Shaping a minibinder against the molybdopterin synthase sulfur carrier subunit

The target is a bacterial molybdopterin synthase sulfur carrier subunit: MLTSKVRLEFWMADRLGFDQPGPLILEEAVEEGESLRSLLNRLVARFSNFSEALFDPETQSLSSEVSILINNHINLSQGMDTKLQDGDKIVFLPILAGG

The starting design is a helical minibinder of 94 residues: SALEILELIFELLEKFEEEVDDEAGDEIQSLIFGFLDWVARQKRKGKTKEEVRKEFKKRIRKGKEKLRKKGVPEEIIREFVEVLISIVYFYFGQ

In silico complex, binder last:
Amino acid sequence: MLTSKVRLEFWMADRLGFDQPGPLILEEAVEEGESLRSLLNRLVARFSNFSEALFDPETQSLSSEVSILINNHINLSQGMDTKLQDGDKIVFLPILAGG
Amino acid sequence: SALEILELIFELLEKFEEEVDDEAGDEIQSLIFGFLDWVARQKRKGKTKEEVRKEFKKRIRKGKEKLRKKGVPEEIIREFVEVLISIVYFYFGQ
């Protein structure tokens, strides 16, 4: 049942509907091995603004304007299928496709 | 590119994890992410580099002061500043 917790840091709080200068920080209970996709889907169900900010509506994948670090590592290999573990820190950064 | 900036940030954070204590490392991370968030917001608002120049220089100076208070070596602080400047160049050019 309750086994693990992760920390989410959204350094794009304004896009999530929170008018604040710092990051939105959430601590969420997860099951060991739960995917990042599963967690994000649960958050979208709780917060109406999250879907538009985090997902590309056409592809149903992570928005190209958001980048993710898991425990300070670029999350390139597993993407949203990454399995979460107790104590994980997931950071969302507002990297614009501009270069 | 965006990937190049992320790689630069990742390399710096990995280096700091090895060379400073956890509290200082967390401060460096927060300063970088906060600066990135702020710069991205200015670019999205349509600001020019000239319009934000005083403020980003002020933020860099304050970041350096915070790291010095945490006992971060000057070499590491210099690398931190280089990352922040690279973020500005990514969004505003030059």

The site spans a set of target strands and the loops around them. The strands present Trp11, Leu69, Val91 and Leu93, flanked by one loop carrying Asn72, His73 and Ile74 and another running through Pro94, Ile95 and Leu96. A nearby target helix adds the charged Asp14 and Arg15.

At the start, the binder's first helix lies against the two loops, its second crosses the strands and reaches Asp14, and its fourth meets Pro94 and Leu96. All structures here are computed, and each effect comes from comparing how predicted interfaces score, so nothing is measured. Every round alters the working design, meaning the best one so far, and is judged against it.

Q: In round 1, what happens with lysine in place of the binder's Leu36?

A: The substitution is predicted to destabilize the complex severely, and it is dropped. Leu36, on the second helix, rests against the target's Leu93. With lysine there, the binder cannot be placed on the target with confidence, so there are no new contacts to trust. A likely reason is that a charged amine must give up water to enter this nonpolar spot and finds nothing to compensate.

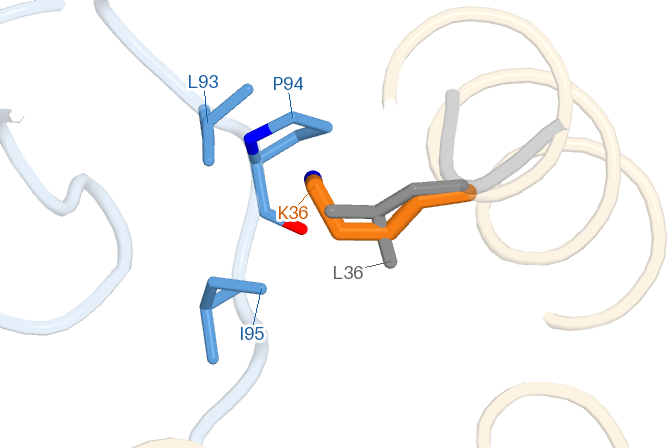
Lysine in place of Leu36, laid onto the earlier design's pose near target Leu93, Pro94 and Ile95, with the old side chain gray, the new one orange and target residues blue. Dashes in these pictures mark polar contacts in a single prediction; only those that persist from model to model count as bonds in the text.

Q: Round 2 puts tyrosine in place of Arg41, further along the second helix. What follows?

A: The modelled interface deteriorates, so arginine stays. Arg41 lies against the target's Asp14 and forms a salt bridge with it. Tyrosine still touches Asp14 and also meets the target's Pro21, but it has no charge to pair with the acid. Elsewhere, binder Arg44 gains a salt bridge to target Glu65, and binder Asp37 no longer sits close to the like charge of Asp14. These apparent benefits seem not to repay the lost polar link at position 41.

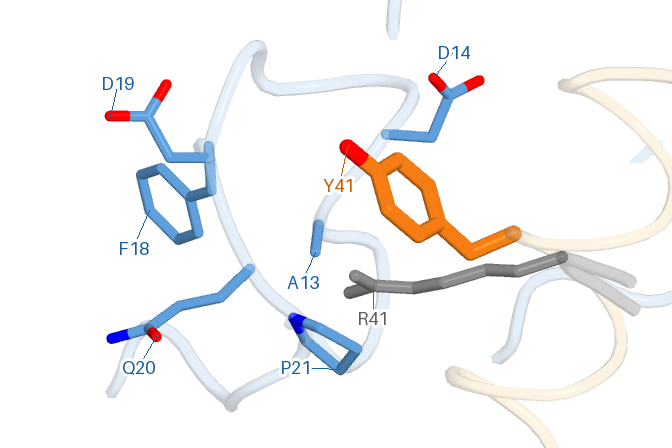
Tyrosine in place of Arg41, with target Asp14, Gln20 and Pro21 among the residues shown.

Q: How does the design fare in round 3, with asparagine in place of Ser30?

A: Predicted affinity increases, and this variant becomes the working design. Position 30, on the second helix, leans on the target's Trp11 both before and after. The larger amide may cover the indole ring more fully than a hydroxyl does, but the partner is the same and the contacts alone do not explain the gain.

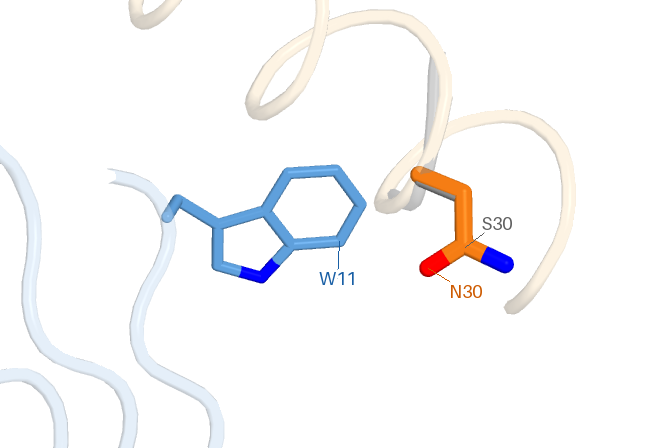
Asparagine in place of Ser30, beside target Trp11.

Q: Round 4 combines leucine in place of Asp37 with asparagine in place of Arg41. What does the pair do?

A: The modelled interaction gets weaker, and neither substitution is kept. On the second helix, Leu37 preserves the contact with target Trp11, adds Pro94 and removes a negative charge from beside Asp14. Arg41, however, has been holding the target through its Asp14 salt bridge, a contact with Pro21 and a hydrogen bond to the Gln20 backbone. The short asparagine only grazes Asp14 and Arg15.

Binder Arg44 also trades its bridge with target Asp14 for one with Glu65, while binder Leu36 and Ala40 lose touch with Pro94. Letting go of Asp14 is a plausible cause, though the two substitutions cannot be judged separately.

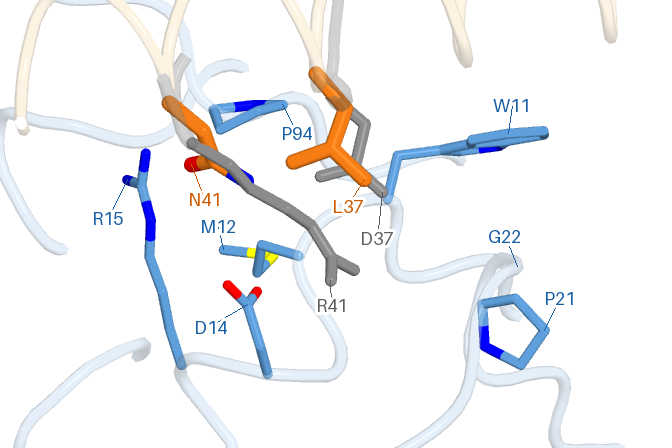
Leucine in place of Asp37 and asparagine in place of Arg41, near target Trp11, Asp14, Arg15, Pro21 and Pro94.

Q: What comes of lysine in place of Phe33 in round 5?

A: Predicted affinity decreases sharply, and the working design is unchanged. From the second helix, Phe33 reaches the target's Trp11, Leu69, Val91 and Leu93, a hydrophobic patch well suited to a broad ring. The lysine variant has no reliable bound arrangement. It probably suffers both from losing the ring and from bringing a charge to an oily surface.

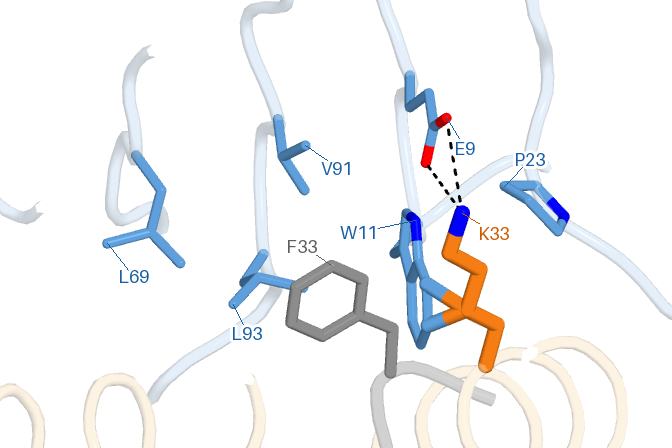
Lysine in place of Phe33, with target Trp11, Leu69, Val91 and Leu93.

Q: Round 6 moves to the fourth helix, with tryptophan in place of Phe90. What is the effect?

A: The modelled interface is about as good as before, and phenylalanine is retained. Phe90 touches the target's Ile95, whereas the larger indole meets Gly99 at the very end of the target chain. One peripheral contact appears to replace another of similar worth.

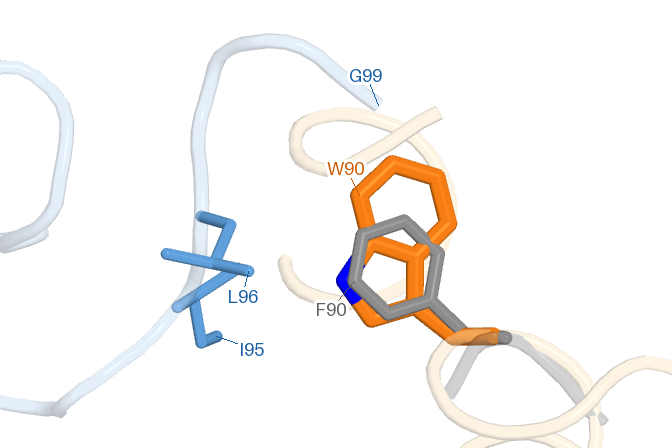
Tryptophan in place of Phe90, near target Ile95, Leu96 and Gly99.

Q: What does glutamine in place of Glu14 do in round 7?

A: Predicted affinity stays essentially level, so the substitution is not carried forward. Binder Glu14, on the first helix, just brushes the target's His73, and glutamine makes similarly faint contact with Asn72 and His73. With so little engagement, the charge seems to matter little here.

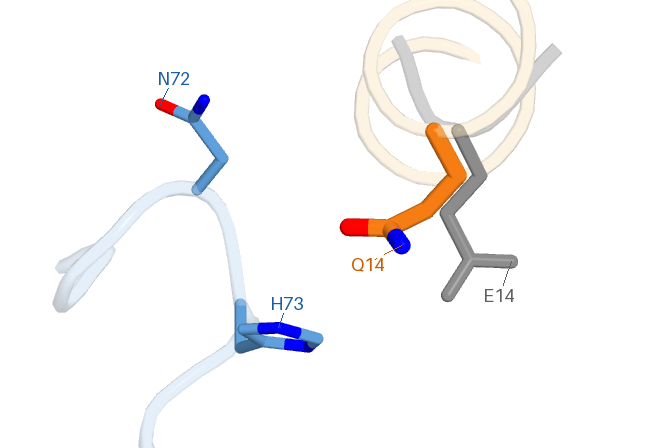
Glutamine in place of Glu14, near target Asn72 and His73.

Q: In round 8, how does leucine in place of Phe33 perform?

A: It is predicted to destabilize the complex, and Phe33 stays. Leucine keeps the contacts with target Trp11 and Leu93 but no longer reaches Leu69 or Val91. Hydrophobic character alone therefore seems insufficient, and the side chain probably also needs the breadth to span the patch.

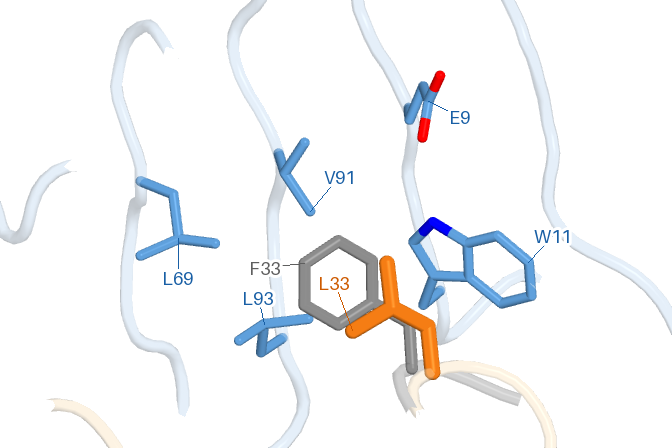
Leucine in place of Phe33, with target Trp11, Leu69, Val91 and Leu93.

Q: Round 9 has glycine in place of Leu36 and leucine in place of Tyr91. What is the result?

A: The modelled interaction gets weaker, and both are set aside. In the working design, Leu36 lies against the target's Leu93, Pro94 and Ile95, while glycine scarcely reaches Pro94. On the fourth helix, Leu91 touches target Leu96 but cannot make the hydrogen bond that the Tyr91 hydroxyl gives to the Pro94 backbone. Lost packing, the lost bond and glycine's tendency to loosen helices could each contribute.

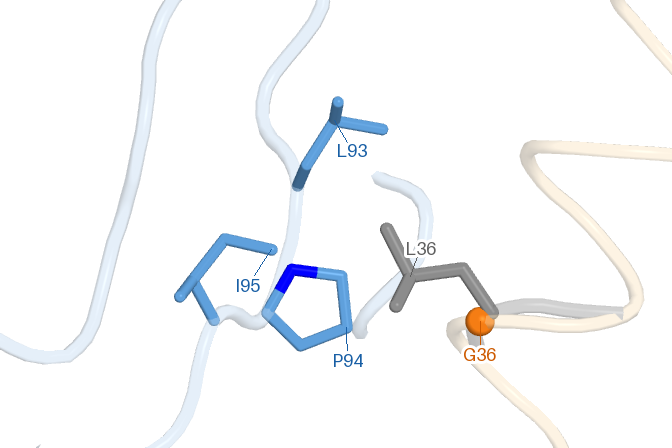
Glycine in place of Leu36, near target Leu93, Pro94 and Ile95.

Q: What happens in round 10, with tyrosine in place of Phe33?

A: There is no appreciable change in predicted affinity, and the working design keeps phenylalanine. Tyrosine covers the same target residues: Trp11, Leu69, Val91 and Leu93. This suggests that the aromatic ring does the work, while the added hydroxyl is tolerated without evident benefit.

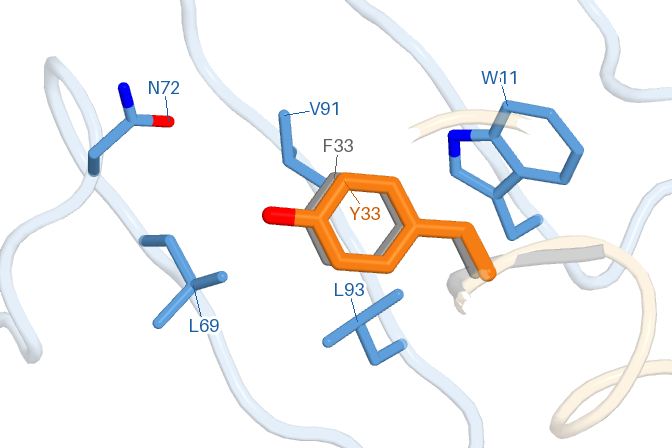
Tyrosine in place of Phe33, with target Trp11, Leu69, Asn72, Val91 and Leu93.

Q: Round 11 puts serine in place of Phe33. How does the complex respond?

A: The modelled interface deteriorates greatly, and serine is discarded. The prediction no longer settles on a trustworthy position for the binder. A small polar side chain presumably leaves uncovered the surface that the ring occupies between target Trp11, Leu69, Val91 and Leu93. A large loss at this position thus does not require a new charge.

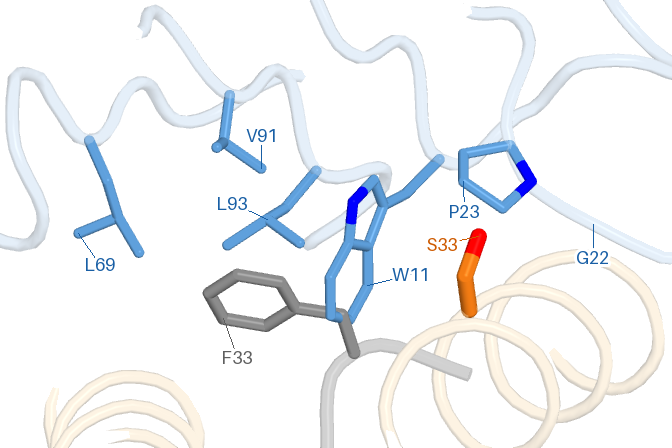
Serine in place of Phe33, with target Trp11, Leu69, Val91 and Leu93.

Q: What about round 12, with methionine in place of Phe10 and glutamine in place of Arg41?

A: The modelled interaction holds roughly steady, and neither is adopted. On the first helix, Phe10 touches the target's His73 and Ile74, while the flexible methionine touches Leu69 and Ile74. Gln41 gives up the salt bridge and the links to target Gln20 and Pro21, yet stays against Asp14 and hydrogen bonds to it. A neutral partner for Asp14 may be enough, although one substitution could be masking the other's effect.

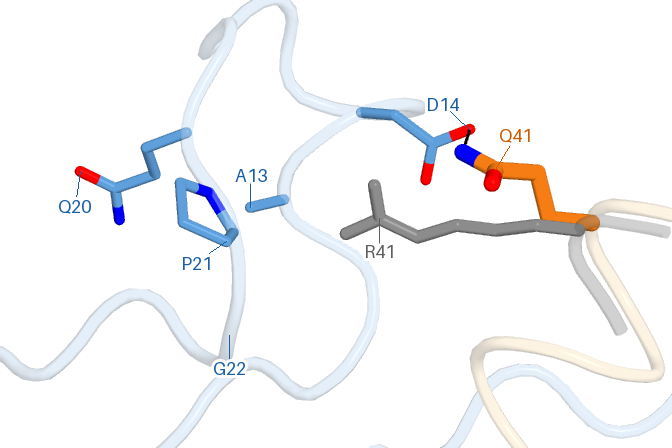
Glutamine in place of Arg41, near target Asp14, Gln20 and Pro21.

Q: Round 13 pairs tyrosine in place of Phe10 with leucine in place of Phe33. How does it turn out?

A: Predicted affinity decreases, so the pair is dropped. Tyr10 keeps target His73 and Ile74, adds Asn72 and forms a hydrogen bond to His73. Leu33 holds only Trp11 of the hydrophobic patch, and binder Arg41 loses its contact with target Pro21. Since Leu33 alone is unfavorable in round 8, it is the likelier cause, and the extra contacts at position 10 do not make up the loss.

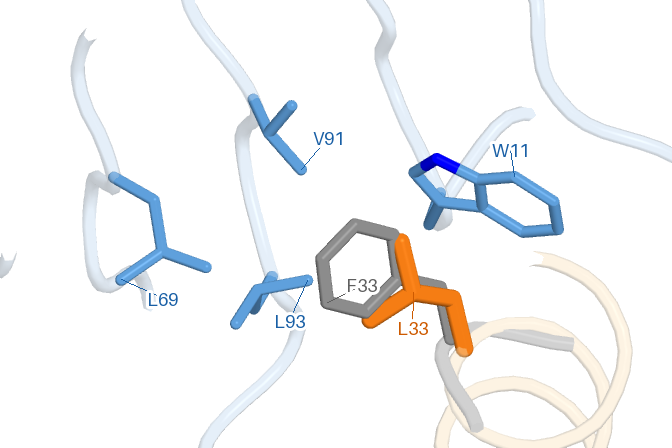
Leucine in place of Phe33, shown with target Trp11, Leu69, Val91 and Leu93.

Q: In round 14, what does serine in place of Phe10 do?

A: It is predicted to stabilize the complex, and Ser10 joins Asn30 in the working design. Serine gives up the ring's contact with target His73, keeps Ile74 and hydrogen bonds to the backbone of Asn72. Binder Glu14 now settles against His73 too. A reasonable inference is that a small hydroxyl can reach the loop's backbone while leaving room for a neighbor one helical turn away, which the bulkier residues tried here may not allow.

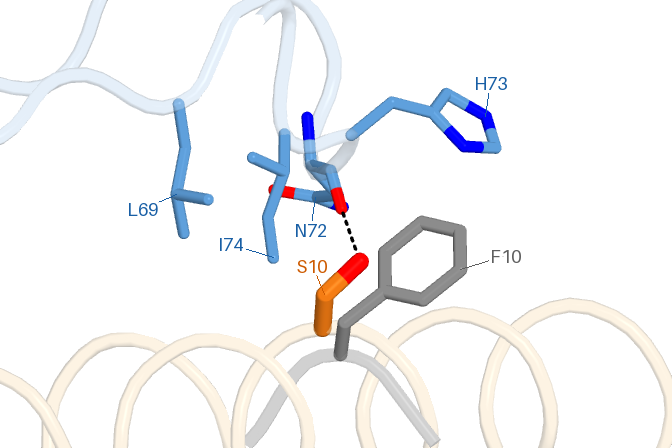
Serine in place of Phe10, near target Leu69, Asn72, His73 and Ile74.

Q: Round 15 brings glutamine in place of Glu14 together with valine in place of Leu36. What happens?

A: The modelled interface improves, and both enter the working design. Gln14 rests on target His73 just as glutamate does. The smaller, still nonpolar Val36 keeps target Pro94 and Ile95 but releases Leu93, and binder Leu3 gains a contact with target Ile74. The binder may be seating itself a little differently. Glutamine makes no difference alone in round 7, but that design lacks Ser10, so neither substitution can take sole credit.

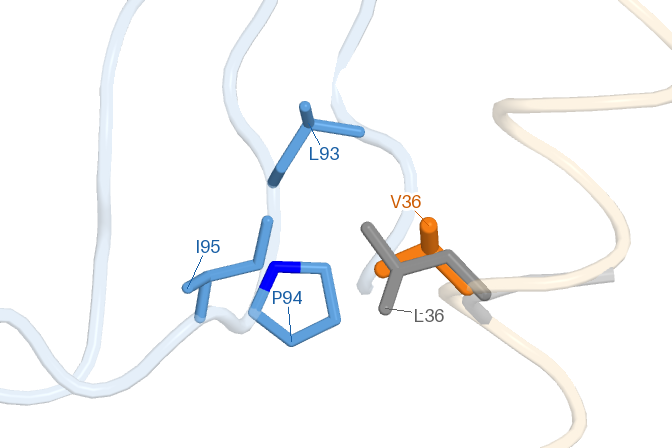
Valine in place of Leu36, near target Leu93, Pro94 and Ile95.

Q: Round 16 tests lysine in place of Phe33 on this updated design. What is the outcome?

A: The modelled interaction gets much weaker, and Phe33 remains. This time the variant can be placed on the target, but lysine touches only Trp11, leaving Leu69, Val91 and Leu93 without the ring's cover. The contact between binder Leu3 and target Ile74 also disappears. Gains elsewhere apparently cannot offset a slender, charged side chain on this patch.

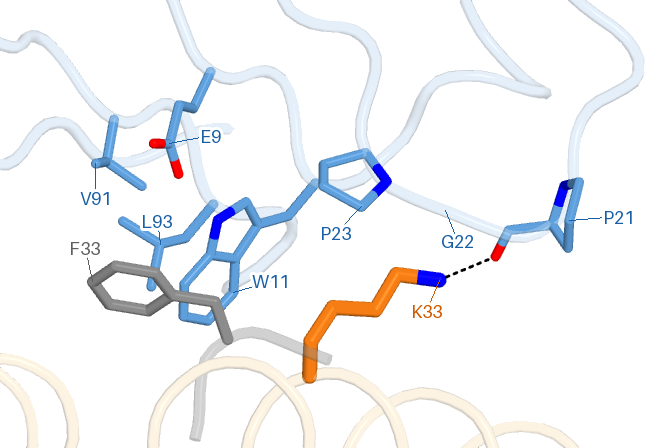
Lysine in place of Phe33, with target Glu9, Trp11, Val91 and Leu93 among the residues shown.

The best design overall comes from round 15, and its predicted interface is confident and far better than the starting one. It has serine in place of Phe10, glutamine in place of Glu14, asparagine in place of Ser30 and valine in place of Leu36.

Its sequence is: SALEILELISELLQKFEEEVDDEAGDEIQNLIFGFVDWVARQKRKGKTKEEVRKEFKKRIRKGKEKLRKKGVPEEIIREFVEVLISIVYFYFGQ

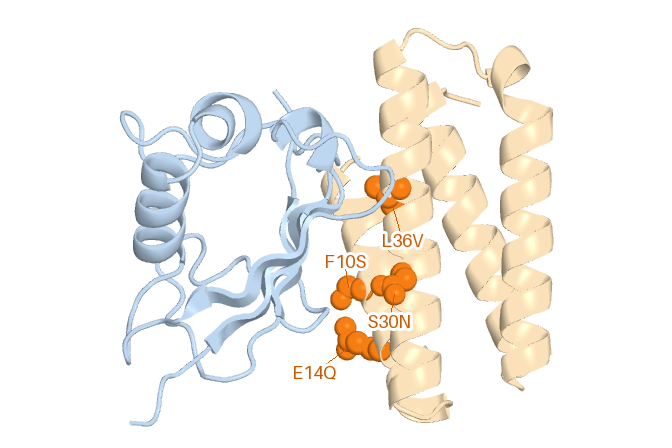
The whole final complex, with the target pale blue, the binder pale orange and the side chains that differ from the start as orange spheres.

Above all, the predictions favor an aromatic ring at binder position 33, spread across the target's Trp11, Leu69, Val91 and Leu93. Phenylalanine and tyrosine serve about equally, leucine falls short, and lysine and serine are very costly. Nearby, they favor asparagine over serine at position 30, against target Trp11, and a nonpolar side chain such as valine or leucine at position 36, against Pro94 and Ile95. Lysine is best avoided at 36, as is glycine there combined with loss of the hydrogen bond from binder Tyr91 to the target backbone.

Around this hydrophobic center, the predictions favor well-placed polar groups over added bulk. Serine at binder position 10 bonds to the backbone of target Asn72, with Gln14 lying against target His73. Position 41 appears to need a side chain that makes a polar link to target Asp14, either arginine or possibly glutamine, with binder Arg44 supplying another salt bridge to that acid. Tyrosine at 41 is disfavored, as is asparagine there when paired with leucine at 37.